The target was a DinB-like domain-containing protein from unclassified Chloroflexota.

Target sequence: MNEVLGHLIESEKRGFFGRITRTIEQDRPIEEPWDQIAVARERRDCERMVMSLFMEWMGLRRRSLELVRSLTPGQLERACVHGKVGELRVKGLLHEWVHHDRNHTRQLLANVQARVWPHMANSQKFVGE

Starting minibinder: SIIDEYFEEARDIIDEDDDDDFDEFIKVIYDDDDDEIINDFAFIFFFIFGSLLLLKYYDAYDDDGDLEELISEFLSFLRQFLRLFAAYVS

All structures and binding outcomes here are predictions drawn from modelled interfaces, not measurements.

## Variant 1

The model suggested that the binder mutations Ile2Val, Phe46Leu, Phe81His and Leu84Ala left affinity about where it was. Each new side chain kept its predecessor's partners on the target: Met58 and Arg62 for Val2, Phe54 and Met58 for Leu46, Leu109 for His81, and Gln113 for Ala84. These sites seemed to tolerate smaller residues. The starting design remained the reference.

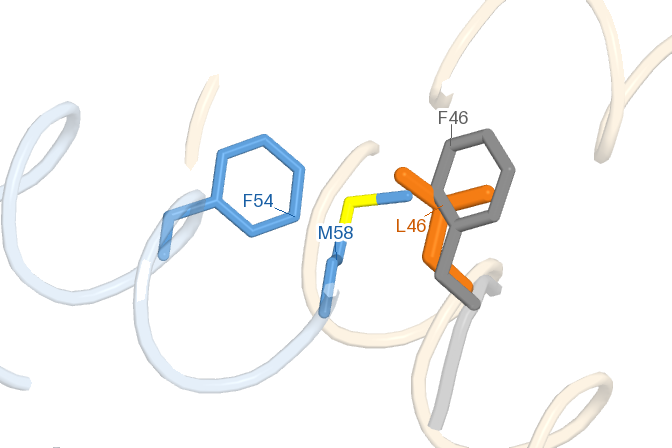
Phe46Leu beside the target's Phe54 and Met58, with the old side chain gray, the new one orange and target residues blue. Each close-up shows one of several predicted models, with close polar atoms joined by dashes; the text counts only contacts that most of the models share.

## Variant 2

With Ile37Asp, Tyr57Asp and Tyr58Phe, the target was predicted to be held more tightly. On the binder's third helix, Ile37 had only grazed the target, and Tyr57 had lain against its Leu65 and Arg69. The aspartates formed salt bridges with the target's Arg115 and Arg69, respectively, although the binder's Glu36 lost its own bridge to Arg115. Phe58 kept the target's Lys91, Leu94 and His95 but released Val98. Charge pairing plausibly helped, though no mutation was tested alone. This variant became the reference.

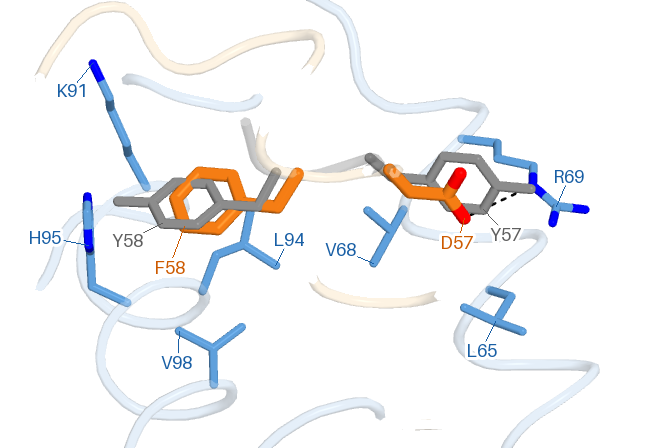
Tyr58Phe and Tyr57Asp near the target's Leu65, Arg69, Lys91, Leu94 and His95.

## Variant 3

With Lys27Leu, Phe46Ile, Leu55Thr and Ala87Lys in place, the modelled binder engaged the target better than the reference did. The mutated sites offered little explanation. Ile46 still met the target's Phe54 and Met58, Thr55 still met Val98, position 27 stayed off the interface, and Lys87 made only glancing contact.

The gain may have come through the binder's first helix, where Tyr6 acquired a hydrogen bond to the target's Met58 backbone, and both Tyr6 and Glu9 reached Arg62, the latter by a salt bridge. All four mutations entered the reference.

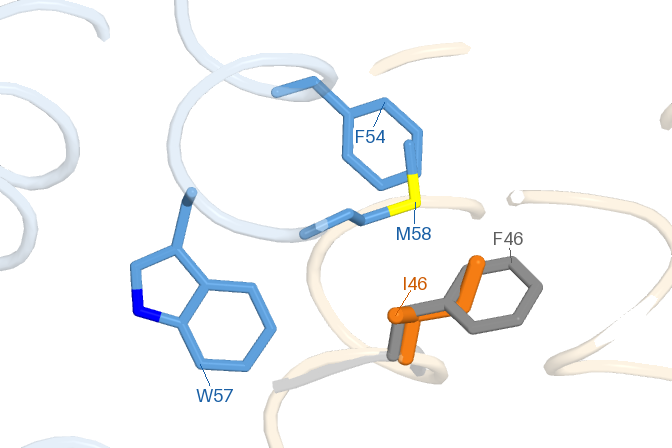
Phe46Ile with the target's Phe54, Trp57 and Met58.

## Variant 4

Introducing Asp37Tyr, Leu54Tyr and Asp57Val gave a much weaker predicted binder. Both aspartate salt bridges gave way to uncharged contacts. Leu54 had nestled among the target's Leu65, Trp97 and Val98; tyrosine kept these, added Val68 and hydrogen-bonded to the Leu94 backbone. The additions apparently could not offset the lost charge pairs, or the ring fitted poorly. The reference was kept.

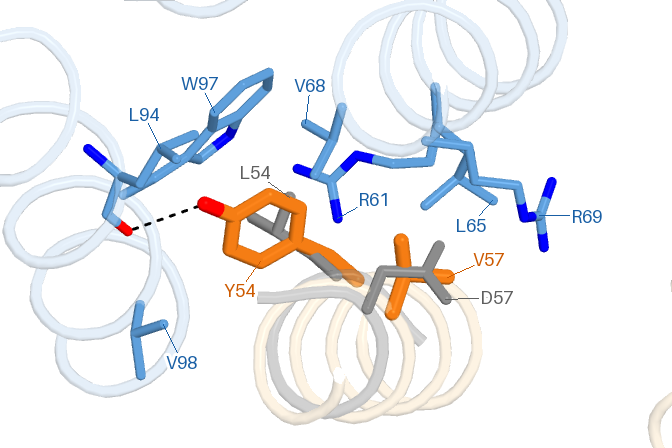
Leu54Tyr and Asp57Val among the target's Leu65, Arg69, Leu94, Trp97 and Val98.

## Variant 5

Phe43Leu, Leu70Met, Leu84Ala and Tyr88Phe were together likely detrimental to binding, by the model's estimate. Phe43 had spanned the target's Leu5, Leu8, Phe54 and Trp57, whereas leucine reached only Phe54, probably underfilling this hydrophobic site. Met70 gained the target's Val98 and Arg102, Ala84 largely withdrew, and Phe88 stayed on Val116. None was retained.

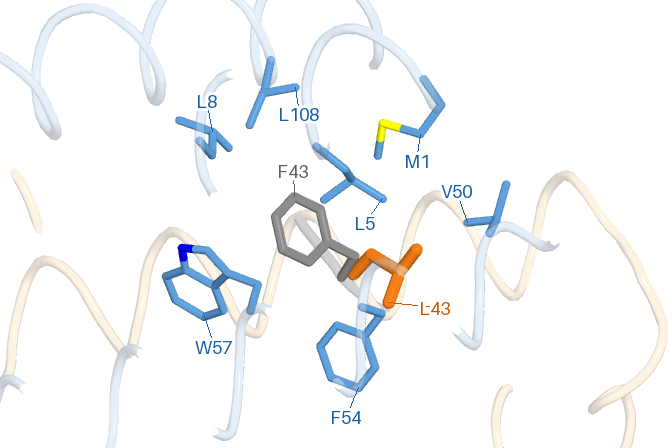
Phe43Leu with the target's Leu5, Leu8, Phe54 and Trp57.

## Variant 6

The model suggested that Glu73Tyr, Gln80Arg and Phe81Leu, all on the binder's fourth helix, lowered affinity. Tyr73 exchanged a salt bridge with the target's Arg102 for a hydrogen bond to Arg106, perhaps a poor trade beside two positive charges. Arg80 settled against the target's Leu109, while Leu81 kept Leu109 but lost Val112. The reference stood.

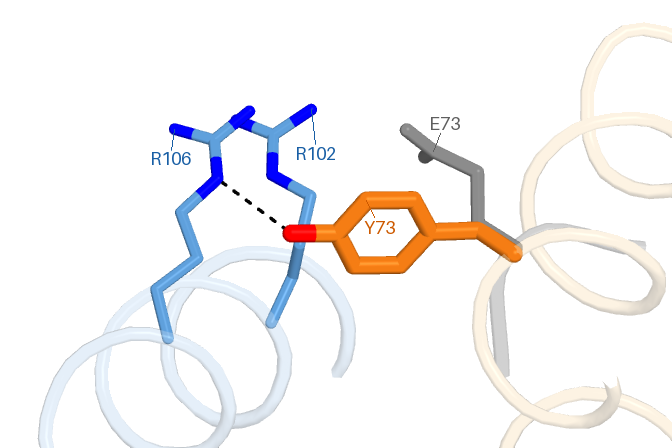
Glu73Tyr beside the target's Arg102 and Arg106.

## Variant 7

With Phe43Tyr, Leu67Ile and Lys87Glu, the target was expected to be held more weakly. Tyr43 left the target's Leu5, Leu8 and Trp57 for Val50 and Met51, keeping only Phe54. The site that held phenylalanine may have had no room or partner for a hydroxyl. Ile67 also lost the target's His95, while position 87 remained marginal. The variant was set aside.

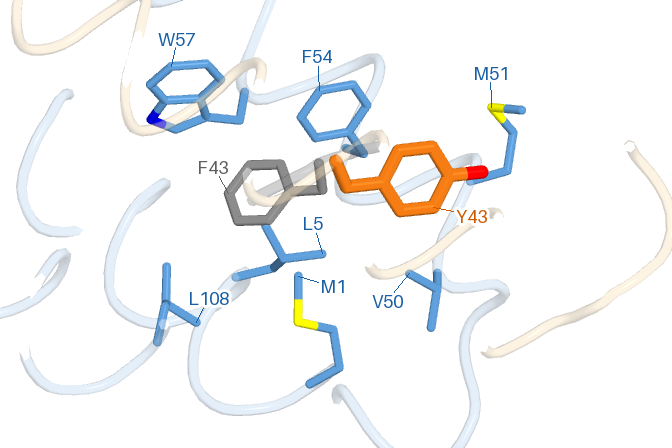
Phe43Tyr among the target's Leu5, Val50, Met51, Phe54 and Trp57.

## Variant 8

Carrying Ala42Met, Ile46Val, Phe74Tyr and Phe81Lys, the modelled binder engaged the target far less well than the reference. Phe74 had rested against the target's Asp101 and Arg102; tyrosine replaced that packing with a hydrogen bond to the Arg102 backbone. Lys81 lost the target's Val112, Met42 added Met51, and Val46 kept its partners. Poorer packing along the fourth helix was one possible cause. The reference was unchanged.

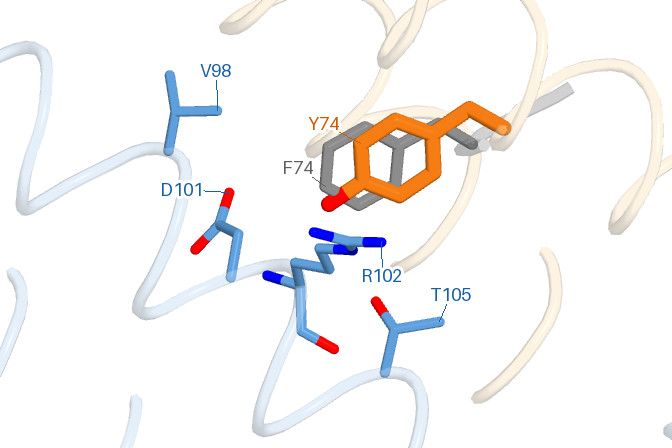
Phe74Tyr near the target's Asp101, Arg102 and Thr105.

## Variant 9

Swapping in Asp37Trp, Leu54Tyr, Tyr61Gln and Phe74Val made the binder much weaker in the prediction. Tyr61 had hydrogen-bonded to the target's backbone at Val68, Arg69 and Leu71 and leaned on Leu71 and Leu76; glutamine merely brushed them. Trp37 forfeited the bridge to the target's Arg115, and Val74 made no stable contact. Tyr54 again bonded to the target's Leu94 backbone, but with several anchors gone its own effect was unclear. Nothing was carried forward.

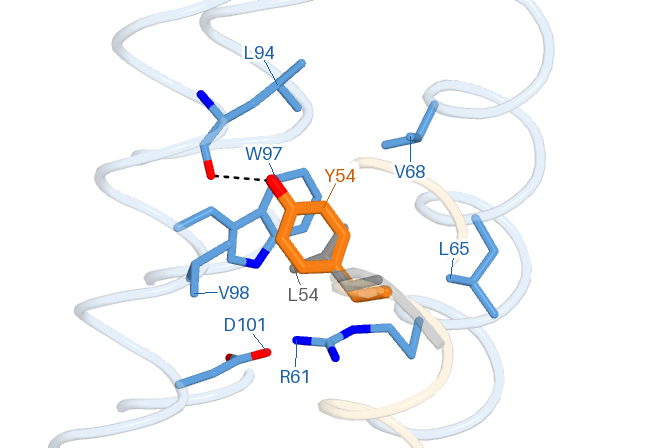
Leu54Tyr with the target's Leu65, Val68, Leu94, Trp97 and Val98.

## Variant 10

Glu9Gly, Ile46Tyr, Asp66Gln and Leu84Trp were predicted to be detrimental as a set. Trp84 added the target's Leu109 to Val112 and Gln113, Tyr46 kept Phe54 and Met58, and Gln66 stayed peripheral. Glycine, however, removed the salt bridge to the target's Arg62 and tends to destabilize helices, and the binder's Tyr6 lost contacts too. A loosened first helix may have outweighed the added packing. The reference was retained.

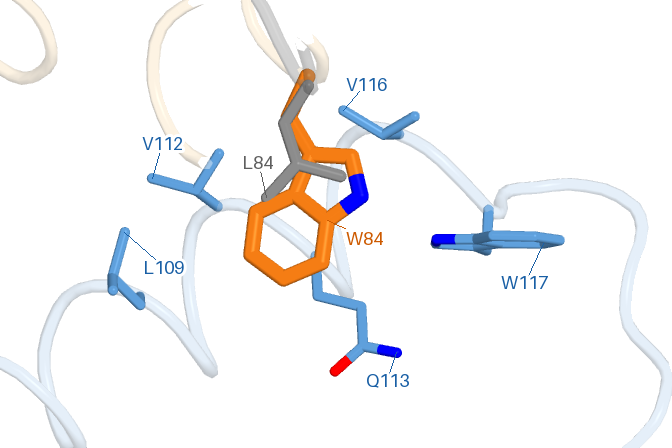
Leu84Trp near the target's Leu109, Val112 and Gln113.

## Variant 11

The model suggested that Ala42Val, Glu73Met and Phe74His left affinity lower than before. Met73 still touched the target's Arg102 but could not pair with its charge. His74 kept Arg102 and lost Asp101, and Val42, though larger than alanine, lost the target's Phe54. Any of these losses could have contributed, and the variant was dropped.

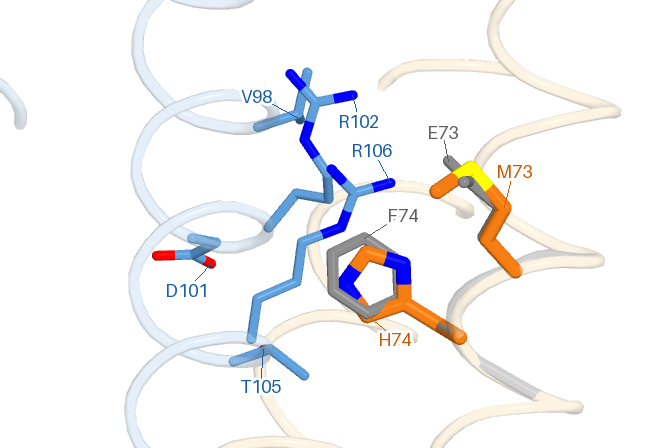
Phe74His and Glu73Met near the target's Asp101, Arg102 and Arg106.

## Variant 12

With Ile3Thr, Ile48Asn and Leu54Phe, the predicted hold on the target was far weaker. The model could not place the binder reliably, so no new contacts could be read. Ile3 had met the target's Met58, and Ile48 its Thr105 and Leu109. Making both polar while forcing a ring into the Leu54 site may have disrupted the nonpolar face. The reference stayed.

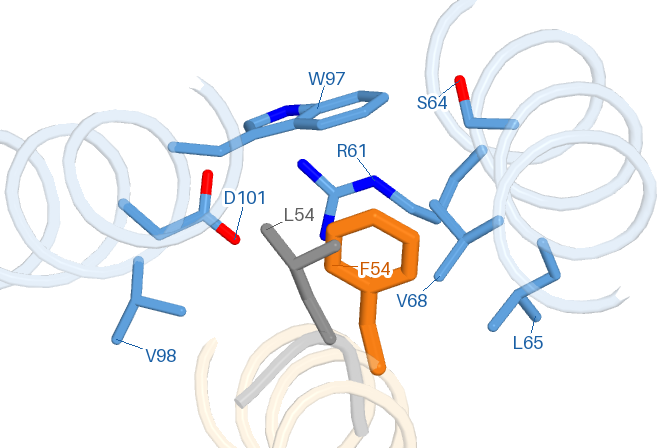
Leu54Phe with the target's Leu65, Trp97 and Val98, in an uncertain pose.

## Variant 13

With Phe47Tyr, Asp66Thr and Leu84Val, the modelled binder engaged the target about as well as the reference. Tyr47 preserved phenylalanine's contacts with the target's Leu8, Trp57, Asp101, His104 and Leu108, and hydrogen-bonded to Asp101. Unlike position 43, this site offered the hydroxyl a partner. Val84 traded the target's Val112 for Val116, and Thr66 stayed peripheral. Without a clear gain, the reference stood.

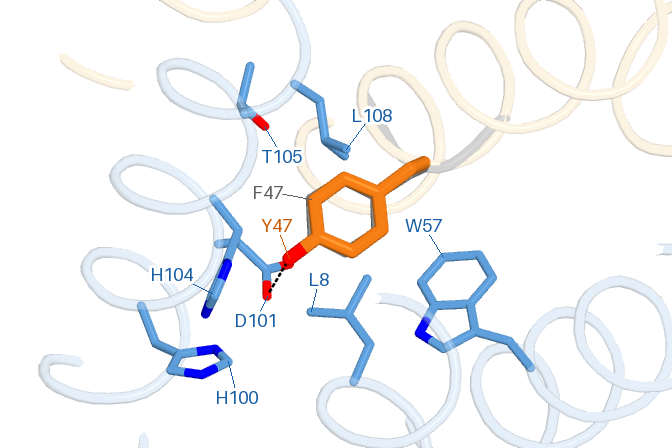
Phe47Tyr among the target's Leu8, Trp57, Asp101, His104 and Leu108.

## Variant 14

Introducing Phe43Trp, Phe47Met, Phe77Ile and Phe81Ile yielded a much weaker computed binder. Trp43, like tyrosine earlier, shifted to the target's Val50 and Met51. Met47 lost Leu8, Asp101 and His104 while picking up Leu5 and Phe54. Phe77 had covered the target's Thr105, Arg106 and Leu109, but both isoleucines only skimmed Leu109. Neither greater bulk nor hydrophobicity alone seemed to reproduce the phenyl rings' fit. All four were discarded.

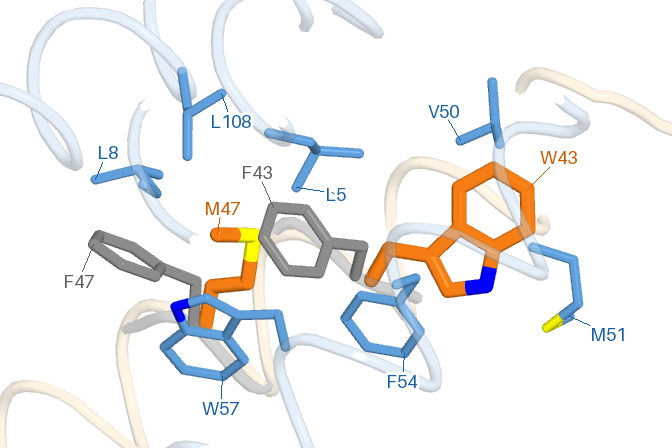
Phe47Met and Phe43Trp near the target's Leu5, Leu8, Met51, Phe54 and Trp57.

## Variant 15

Ile44Val, Phe47Trp and Asp63Glu were likely detrimental to binding in the model. Trp47 kept all of phenylalanine's partners and added a hydrogen bond to the target's Thr105, while the shorter Val44 lost Met1. Loop position 63 stayed off the interface. These local changes hardly explained the decline, though the binder's Tyr6 and Glu9 also released the target's Arg62. The reference was kept.

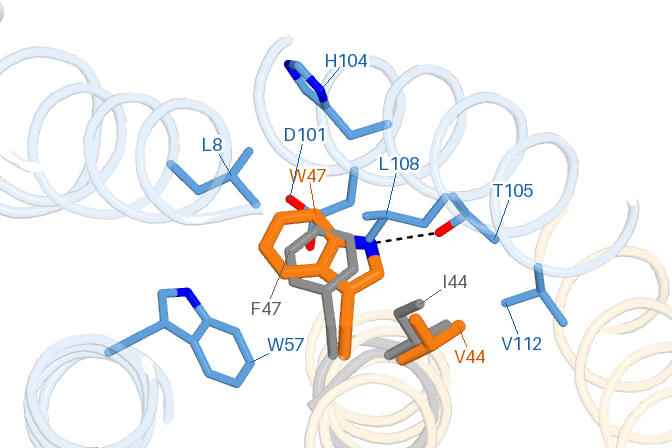
Phe47Trp and Ile44Val near the target's Trp57, Thr105, Leu108 and Val112.

## Variant 16

The model suggested that Ile44Phe, Leu54Ile and Phe74Asn lowered affinity sharply. Ile54 lost the target's Val98 and gained Arg61 and Val68, suggesting that the branch position mattered even at equal size. Asn74 gave up the packing against the target's Asp101 and Arg102, and Phe44 exchanged Met1 for Leu109. The variant was not adopted.

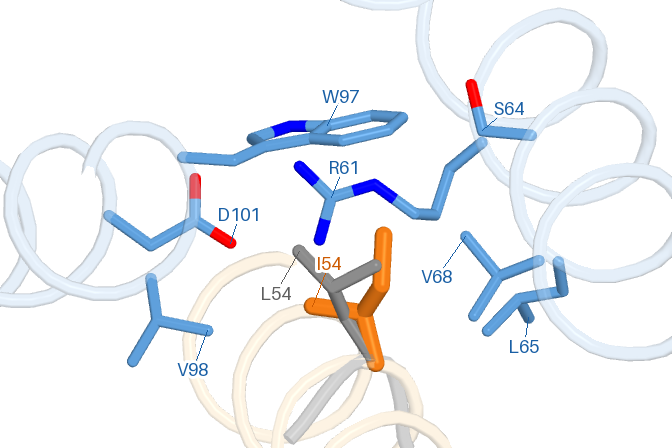
Leu54Ile among the target's Arg61, Leu65, Val68, Trp97 and Val98.

## Variant 17

With Asp37Glu, Asp40Ile, Phe58Tyr and Tyr88Lys, the target was predicted to be held far more weakly. Both salt bridges to its Arg115 vanished: Ile40 had no charge, and Glu37, though still acidic, made no lasting contact. Geometry therefore seemed to matter alongside charge. Lys88 lost the target's Val116, and Tyr58 traded Lys91 for Val98. The reference remained.

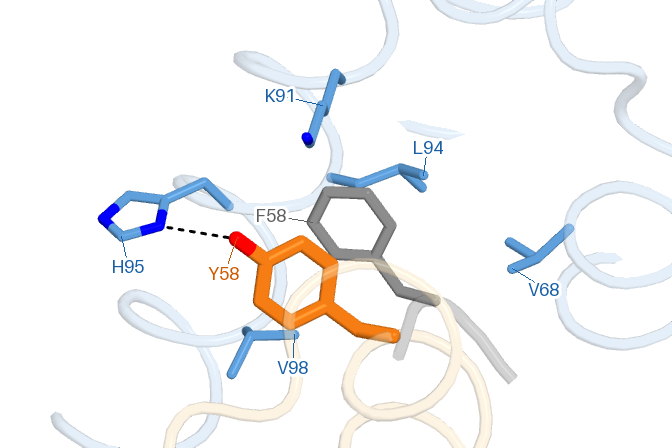
Phe58Tyr with the target's Lys91, Leu94, His95 and Val98.

## Variant 18

Bearing Ala42Lys, Phe47Tyr, Leu54Ile and Glu73Leu, the modelled binder engaged the target far worse than the reference. Tyr47 repeated the contacts it made in variant 13, which pointed to the other mutations. Lys42 lost the target's Phe54, Ile54 again lost Val98, and Leu73 surrendered the salt bridge with Arg102. None was carried forward.

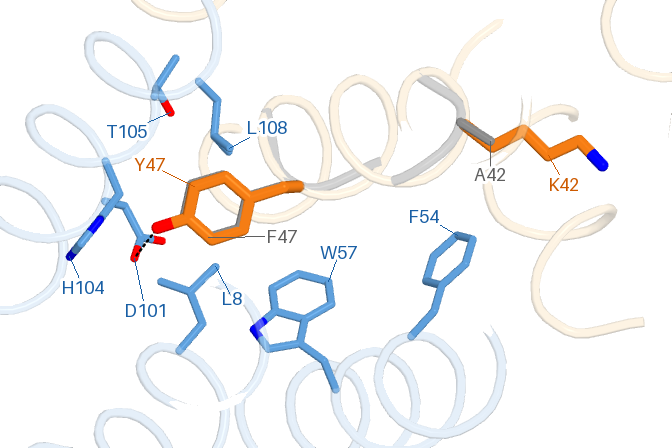
Phe47Tyr and Ala42Lys near the target's Phe54, Trp57, Asp101 and His104.

## The resulting design

Variant 3 was the best predicted binder, with a confidently modelled interface. It differed from the start by Lys27Leu, Ile37Asp, Phe46Ile, Leu55Thr, Tyr57Asp, Tyr58Phe and Ala87Lys.

Final sequence: SIIDEYFEEARDIIDEDDDDDFDEFILVIYDDDDDEDINDFAFIFIFIFGSLLLTKDFDAYDDDGDLEELISEFLSFLRQFLRLFAKYVS

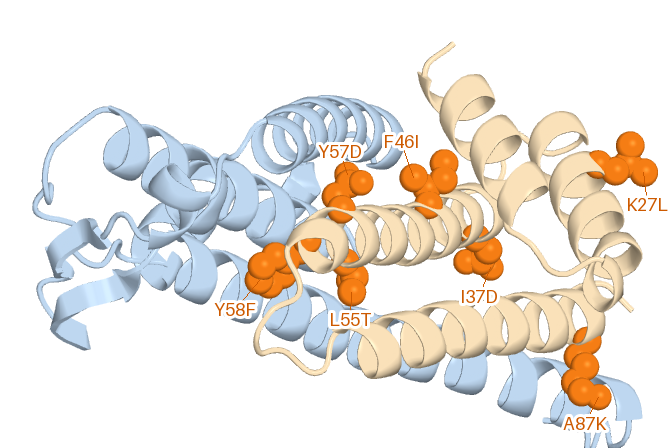
The whole complex, with the target pale blue, the binder pale orange and side chains that differ from the start as orange spheres.

## What the target wanted

Because mutations came in groups, these preferences were inferences. The predictions favored a closely fitted hydrophobic face on the binder's third helix: phenylalanine at 43, phenylalanine or tyrosine at 47, and leucine at 54, with Ile44 and Ile48 alongside. Every variant replacing Phe43 or Leu54 fared worse in the model. They also favored Tyr61 against the target's backbone, and Phe74 and Phe77 on the fourth helix. Binder positions 46, 81 and 84 accepted some smaller side chains.

Around this core, the predictions favored acidic residues facing the target's arginines: Glu9 for Arg62, Asp37 and Asp40 for Arg115, Asp57 for Arg69, and Glu73 for Arg102. They weighed against removing those charges, reshaping the core side chains, or giving up established packing for an extra hydrogen bond.